Interviewer: The target is an actinomycete bifunctional deaminase-reductase C-terminal domain-containing protein: MAVPCPGTIARRRAVSANGANTAHISPSPLEPDFARLYDIGDATFVLNLIVDVDGGFAPPGASKELTNSRDRQLFHHLRTQCDLILIGGGTARTEPYRSHTHQVAVLTRSGNLPDDFYTGVKPWVLTDSTSIDRVTYNVQDRAKIHLLENVTDLVAFTAQQGIHSVLCEGGGNLALQLAHANLFDLIFLTRVPHRSKSTHLDIAQLIRGVPLSEEIVEAQVAYQRHQKGEQ

The starting minibinder is: MSPREQFNRLLGELEDIEDEYGVLQFQLYRPEYSGSEEDLEERAEDLMEMAEEFEEEAEEFLEENPEYADEFLKFMN

Predicted structure:
């Protein structure tokens, strides 16, 4: 993995169908250029967000207005490579996580989560000492509750749990907290040409120190890989 | 909806407001902000409006359910 793969420098490619295989066979893999672009390698903390022209954002697969079949294909590809999916309470409330085939953790002080969040793999809820009694009351035994005082404690926490790779899917404040702590090795942004009225991120602050490495542009959507350098 | 369920939704709304405030504060703390000052002012005004609406809702809830006042104050801190 490296910027030193000049033969893999981003270039435009025509969109291809999901392989030539028939529907009765296992889903076709991603096209090699997209699979390589979204290869996390040895990264430990990874961000994936959809952003619009104004910095409005959503988690991958969040809404039909911002998501297409390519986005769904890519977020599935990322999830299969990561041990833990990490989201904020707001993301869990606004987007259904109905099919949880991976370990999901939500960071929340309120414990206000939809009933559908608890289906599938038993989720984790991370909260601080001032909120843990409230969160415990709201969540009960539907999730495993962990104490996490600061996002910087995620490094030790994930190591203790045997988690190597963490995929953060938002929200914006959580993403900025992790970025401020310099945790992200990789940041994937899907830059869509639409404008929304959602909360706007300053993308420059989010990707500070994690510069654009490579991108593919398809149908006016830019699929960007930002990668921390050797430091 | 039970008072407990109403309270939990209220705290979720406050958590969302705090998240929005956190996003805005990061931009103000980092003066190399790449967007326009007009956009920041508009977002700050929207956030203040959300906070005012929340305060009215919270005040109304706590008048009807005063037993939640201590827990609400702990969440705010």
């Amino acid at each position: 993995m490296a910027v030193p793969c000049p033969g893999t420098i981003a270039r435009r490619r025509a969109v291809s169908a999901n392989g030539a295989n028939t529907a009765h066979i296992s889903p076709s893999p991603l096209e090699p250029d997209f699979a390589r672009l979204y290869d996390i390698g040895d990264a430990t903390f990874v961000l994936n967000l959809i952003v619009d022209v104004d910095g409005g954002f959503a988690p991958p697969g969040a809404s039909k207005e911002l998501t297409n079949s390519r986005d769904r294909q890519l977020f599935h590809h990322l999830r299969t490579q990561c041990d833990l999916i990490l989201i904020g309470g707001g993301t869990a409330r606004t987007e259904p996580y109905r099919s949880h085939t991976h370990q999901v953790a939500v960071l929340t002080r309120s414990g206000n989560l939809p009933d559908d969040f608890y289906t599938g793999v038993k989720p984790w809820v991370l909260t601080d000492s001032t909120s843990i009694d409230r969160v415990t009351y709201n969540v009960q035994d539907r999730a495993k509750i962990h104490l996490l005082e600061n996002v910087t404690d995620l490094v030790a926490f994930t190591a203790q749990q045997g988690i190597h790779s963490v995929l953060c899917e938002g929200g914006g404040n959580l993403a900025l907290q992790l970025a401020h702590a310099n945790l992200f090795d990789l940041i994937f942004l899907t830059r869509v040409p639409h404008r929304s009225k959602s909360t706007h991120l300053d993308i420059a602050q989010l990707i500070r120190g994690v510069p654009l490495s490579e991108e593919i542009v398809e149908a006016q959507v830019a699929y960007q890989r930002h990668q921390k350098g050797e430091q | 909806m039970s008072p407990r369920e109403q309270f939990n939704r209220l705290l979720g709304e406050l958590e969302d407001i705090e998240d929005e405030y956190g996003v805005l504060q990061f931009q103000l703390y980092r003066p190399e902000y790449s967007g326009s000052e007009e956009d920041l002012e508009e977002r700050a005004e929207d956030l203040m409006e959300m906070a005012e609406e929340f305060e009215e809702e919270a005040e109304e809830f706590l008048e009807e359910n005063p037993e939640y006042a201590d827990e609400f104050l702990k969440f705010m801190n």

Where do they meet?

Designer: The binder's first helix runs from the target's Tyr137, past Arg93, Arg109 and Ser110, to Asn173, Leu176 and His180. The following binder loop and second helix meet the target loop from Thr199 to Asp202. All structures and binding effects here are computed and would need testing in the laboratory.

Interviewer: The binder's Arg9, in the first helix, only grazes the target's Asn112. What does R9H do?

Designer: It is predicted to be harmless, with no gain either, so arginine stays. Histidine also just brushes Asn112, which suggests that this position contributes little.

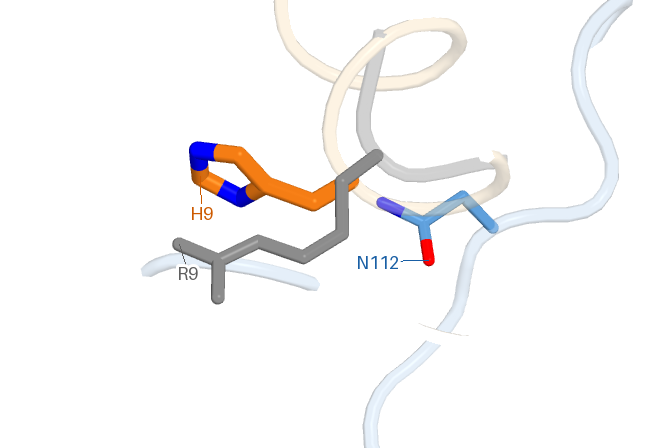
R9H beside the target's Asn112, with the old side chain gray, the new one orange and target residues blue. Each close-up shows one of several predicted models, with close polar atoms joined by dashes; the text counts only contacts that most of the models share.

Interviewer: Further along that helix, Phe26 rests against the target's Leu176, Gln177 and His180. What about F26L?

Designer: The modelled interface holds steady, and phenylalanine is retained. Leucine keeps only the His180 contact, so an aromatic ring seems dispensable here.

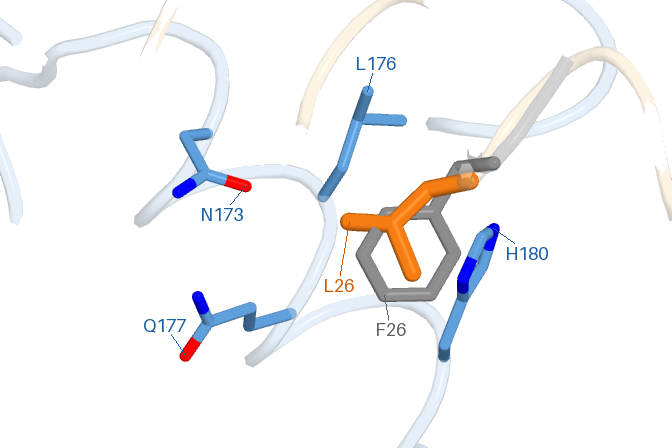
F26L with the target's Asn173, Leu176, Gln177 and His180, the old binder overlaid on the new pose.

Interviewer: Val23, also in the first helix, touches the target's Asn173 and Leu176. How does V23I fare?

Designer: The modelled interface improves, and this variant becomes the working design. Isoleucine keeps those contacts and reaches the target's Phe57, Gly172, Thr199 and Leu201, although the binder's Phe26 slips off Gln177. The extra carbon probably fills a partly hydrophobic hollow that valine leaves open.

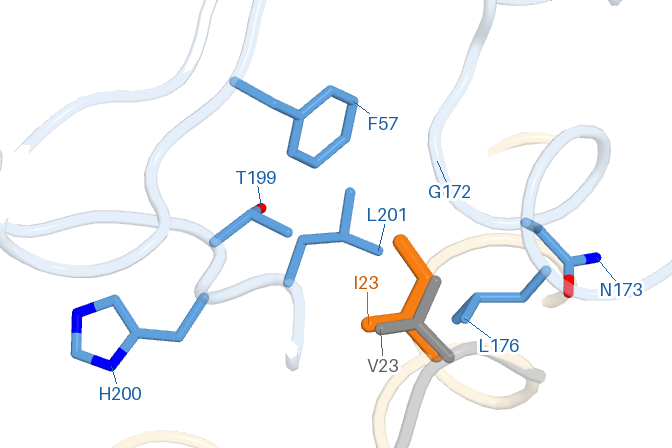
V23I among the target's Phe57, Gly172, Asn173, Leu176, Thr199, His200 and Leu201.

Interviewer: The first helix's Glu15 forms a salt bridge with the target's Arg93 and hydrogen bonds with Thr108, Ser110 and the backbone of Arg109 and Ser110. What happens with E15D?

Designer: That is predicted to be severely harmful, and glutamate stays. The variant has no reliable placement on the target. Aspartate has the same charge but is one carbon shorter, so it probably cannot reach all those partners together.

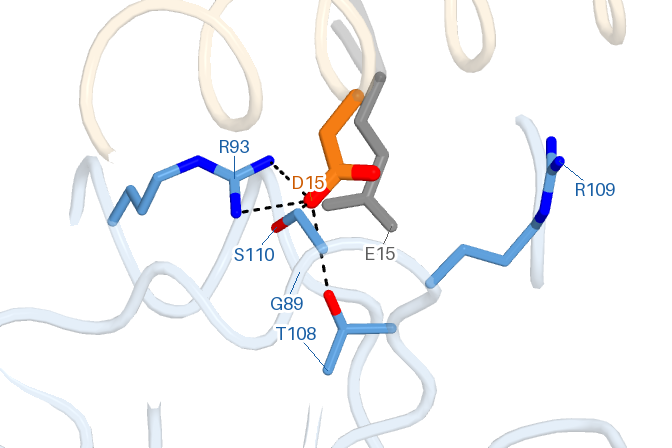
E15D near the target's Gly89, Arg93, Thr108, Arg109 and Ser110.

Interviewer: A helical turn later, Glu18 makes a salt bridge with the target's Arg109. And E18N?

Designer: The modelled interface deteriorates, so the change is dropped. Asparagine, shorter and uncharged, finds no lasting partner, and losing the salt bridge is the likely cost. Elsewhere, the binder's Lys74 gains a backbone hydrogen bond to the target's Arg134, but its Asn8 and Phe75 lose contact with Asn138 and Arg109, respectively.

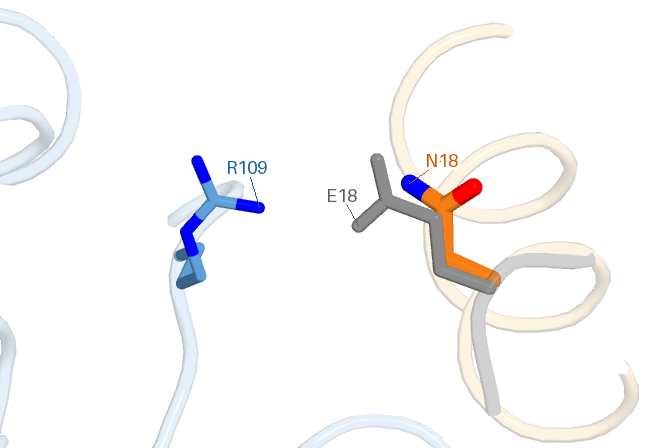
E18N beside the target's Arg109.

Interviewer: The binder's Ile23 sits among the target's Phe57, Gly172, Asn173, Leu176, Thr199 and Leu201. What comes of I23Y?

Designer: The modelled interface deteriorates sharply, and isoleucine remains. No dependable bound arrangement emerges. A hollow that suits isoleucine probably cannot take a large, rigid ring with a polar tip.

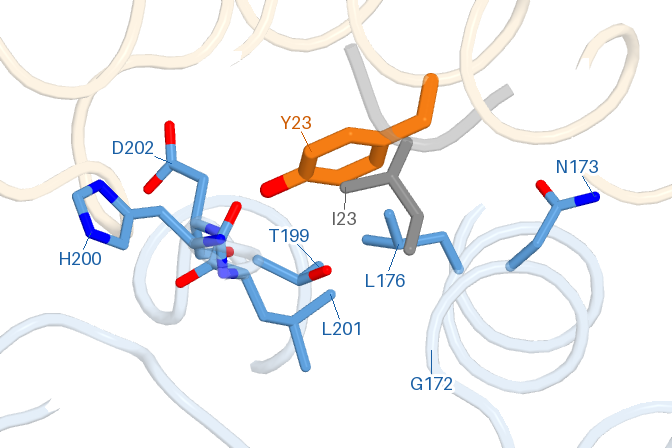
I23Y overlaid on the earlier design's pose, with the target's Gly172, Asn173, Leu176 and Thr199 through Asp202.

Interviewer: In the working design, Phe26 lies against the target's Leu176 and His180. What is the prediction for F26I?

Designer: It is predicted to be harmful and is not kept. Isoleucine touches only Leu176, although the binder's Gln27 picks up hydrogen bonds to the target's Asp202 and Gln205. Phenylalanine and leucine both reach His180, so that contact may matter, and isoleucine's branching close to the backbone may put it out of reach.

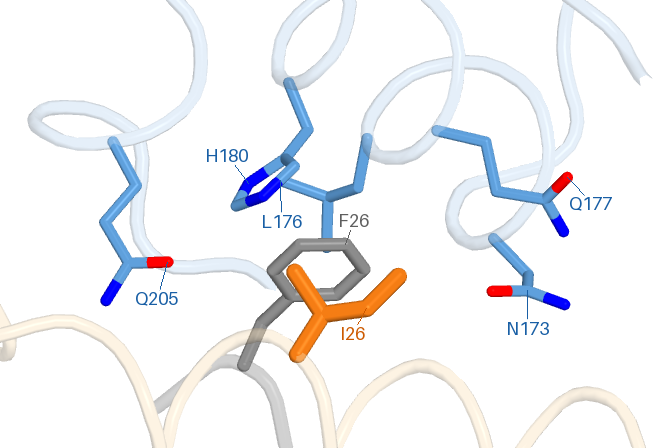
F26I with the target's Asn173, Leu176, Gln177, His180 and Gln205.

Interviewer: Asp19, in the first helix, lies against the target's Asn173 and hydrogen bonds to it. What does D19E do?

Designer: With glutamate, the modelled interface deteriorates, so aspartate stays. The new side chain still touches Asn173, but the hydrogen bond is gone. Its extra length probably carries the carboxylate past its partner.

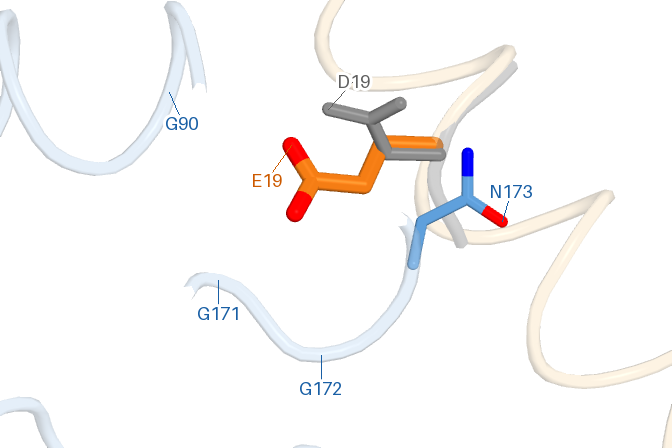
D19E near the target's Gly90, Gly171, Gly172 and Asn173.

Interviewer: And D19T, replacing that same aspartate bonded to the target's Asn173?

Designer: This change is predicted to be very harmful and is discarded. With no trustworthy placement, there are no new contacts to interpret. Threonine lacks the charge and branches near the backbone, so it may be unable to reproduce aspartate's bond.

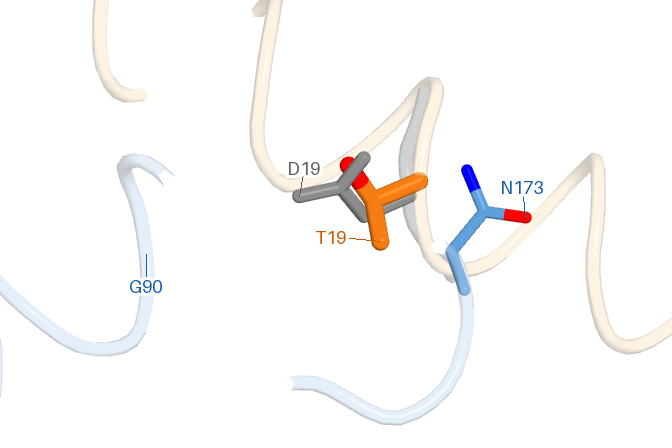
D19T overlaid on the earlier design's pose, with the target's Gly90 and Asn173.

Interviewer: In the second helix, Arg43 leans on the target's His200 and hydrogen bonds to its backbone. How about R43M?

Designer: It is predicted to be helpful and joins Ile23 in the working design. Methionine gives up the hydrogen bond but lies against both Thr199 and His200. The binder's Gln27 and Tyr33 gain contacts with the target's Asp202, while Ile23 loses Phe57. A flexible, uncharged side chain may settle against this loop without the cost of partly burying a charge.

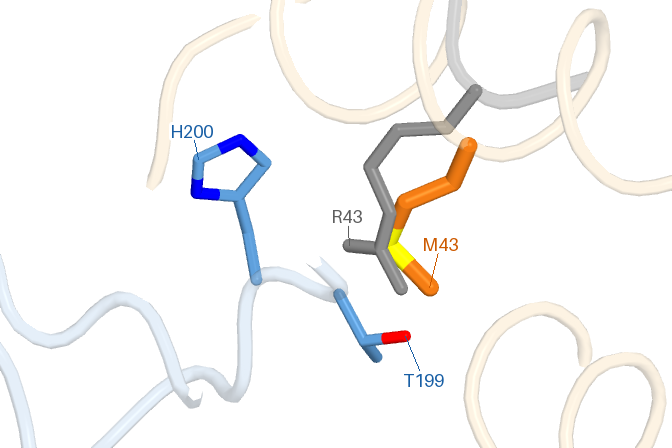
R43M beside the target's Thr199 and His200.

Interviewer: Phe75, in the third helix, contacts the target's Ser110 and Arg134. What follows from F75R?

Designer: The change is predicted to be harmless but no help, so phenylalanine remains. Arginine still lies against Arg134, now bringing its positive charge near that residue and Arg109. The binder's Ile23 regains Phe57, while Glu15 loses its bond to the Ser110 backbone and Met43 leaves Thr199. These contacts do not explain why the like charges are tolerated.

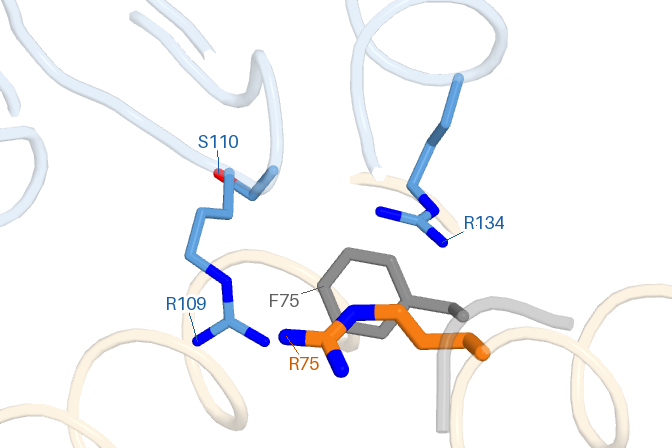
F75R near the target's Arg109, Ser110 and Arg134.

Interviewer: The binder's Ile23 now touches the target's Gly172, Asn173, Leu176 and Thr199. What about I23H?

Designer: The modelled interface deteriorates badly, and isoleucine stays. As with tyrosine, no credible bound arrangement appears. Histidine is the smaller of the two, so flat shape or polarity may matter as well as bulk.

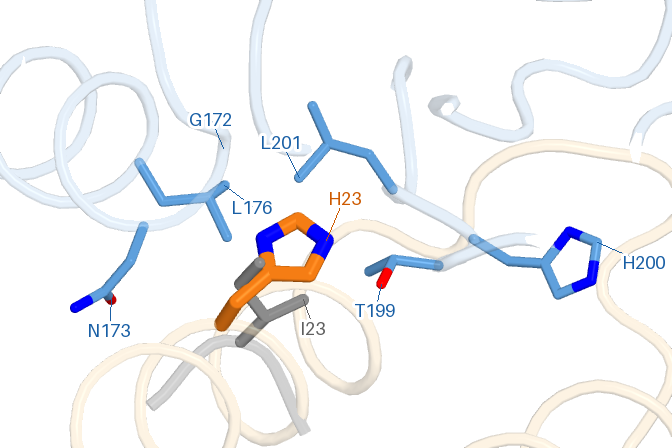
I23H overlaid on the earlier design's pose, with the target's Gly172, Asn173, Leu176, Thr199, His200 and Leu201.

Interviewer: The binder's Asp19 still touches and hydrogen bonds to the target's Asn173. How does D19E fare with Met43 present?

Designer: Again it is predicted to be harmful and is left out. Glutamate stays against Asn173 but bonds to the target's Gly90 backbone instead, and the binder's Glu15 gains packing against Arg93. Neither appears to make up for the lost bond to Asn173.

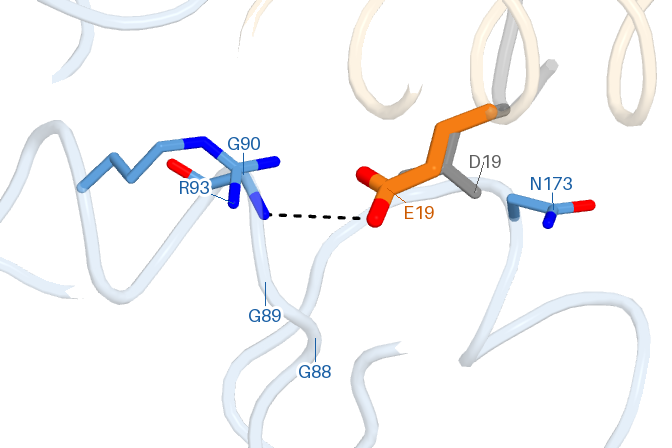
D19E with the target's Gly88, Gly89, Gly90, Arg93 and Asn173.

Interviewer: Gln27, late in the first helix, hydrogen bonds to the backbone of the target's His200 and Asp202 and rests on Leu201 and Asp202. What does Q27A do?

Designer: The modelled interface is about unchanged, so the variant is not adopted. Alanine scarcely reaches Asp202. The binder's Glu32, Ser34 and Met43 also lose contacts with the target's Arg208, Asp202 and Thr199, respectively, but Ile23 gains Phe57 and Leu201. That closer packing may offset the losses.

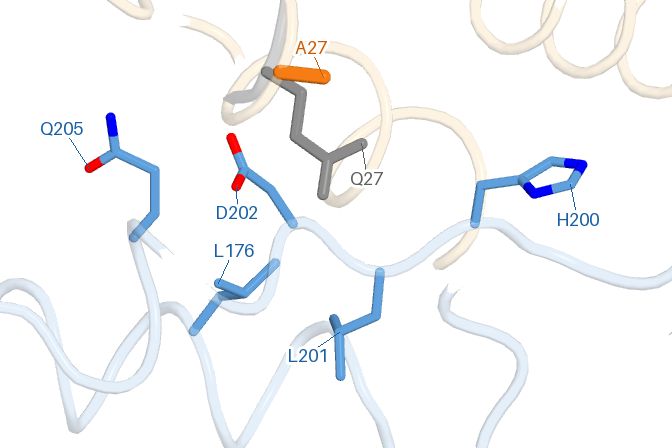
Q27A near the target's Leu176, His200, Leu201, Asp202 and Gln205.

Interviewer: The binder's Gln27 therefore keeps its bonds to the target's His200 and Asp202. In the adjoining binder loop, Arg30 hydrogen bonds to the target's His180, touches Gln205 and sits near the like-charged Arg208. What about Q27A and R30S together?

Designer: The modelled interface improves, and both changes enter the working design. Alanine again just skims Asp202, while serine hydrogen bonds to it. The binder's Ile23 gains Leu201 and Phe26 makes a backbone hydrogen bond to Gln205, though Ser34 loses its backbone bond to Asp202. Serine may help by supplying a partner for Asp202 and removing repulsion from Arg208. Since Q27A alone is neutral, R30S seems to make the difference, but it is not tried alone and may depend on the alanine.

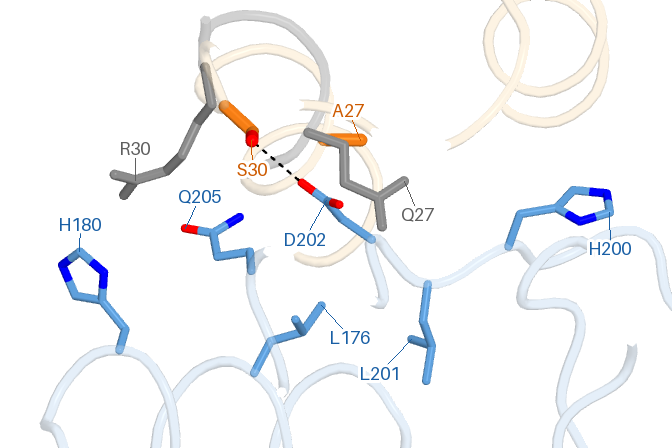
Q27A and R30S with the target's Leu176, His180, His200, Leu201, Asp202 and Gln205.

Interviewer: Which design comes out best overall?

Designer: The one carrying V23I, Q27A, R30S and R43M. Its modelled interface is greatly improved over the start, and its placement is predicted with confidence. Its sequence is: MSPREQFNRLLGELEDIEDEYGILQFALYSPEYSGSEEDLEEMAEDLMEMAEEFEEEAEEFLEENPEYADEFLKFMN

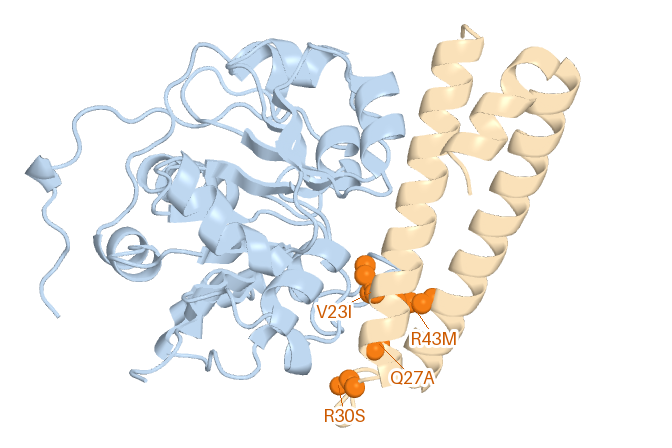
The whole final complex, with the target pale blue, the binder pale orange and the side chains that differ from the start as orange spheres.

Interviewer: So what does this target want from a binder?

Designer: The predictions favor a helix with acidic side chains of specific lengths. Glutamate at binder position 15 engages the target's Arg93 and Thr108 through Ser110, glutamate at 18 pairs with Arg109, and aspartate at 19 bonds to Asn173. Beside them, isoleucine at 23 fills the hollow by the target's Leu176 and Leu201, and phenylalanine or leucine at 26 reaches His180.

Along the target loop from Thr199 to Asp202, they favor methionine at binder position 43, and alanine at 27 together with serine at 30. Positions 9 and 75 tolerate the changes tried. The changes to avoid, by these predictions, are shortening Glu15, swapping Glu18 for a shorter neutral residue, lengthening Asp19, placing side chains that branch near the backbone at 19 or 26, and putting polar aromatic rings at 23.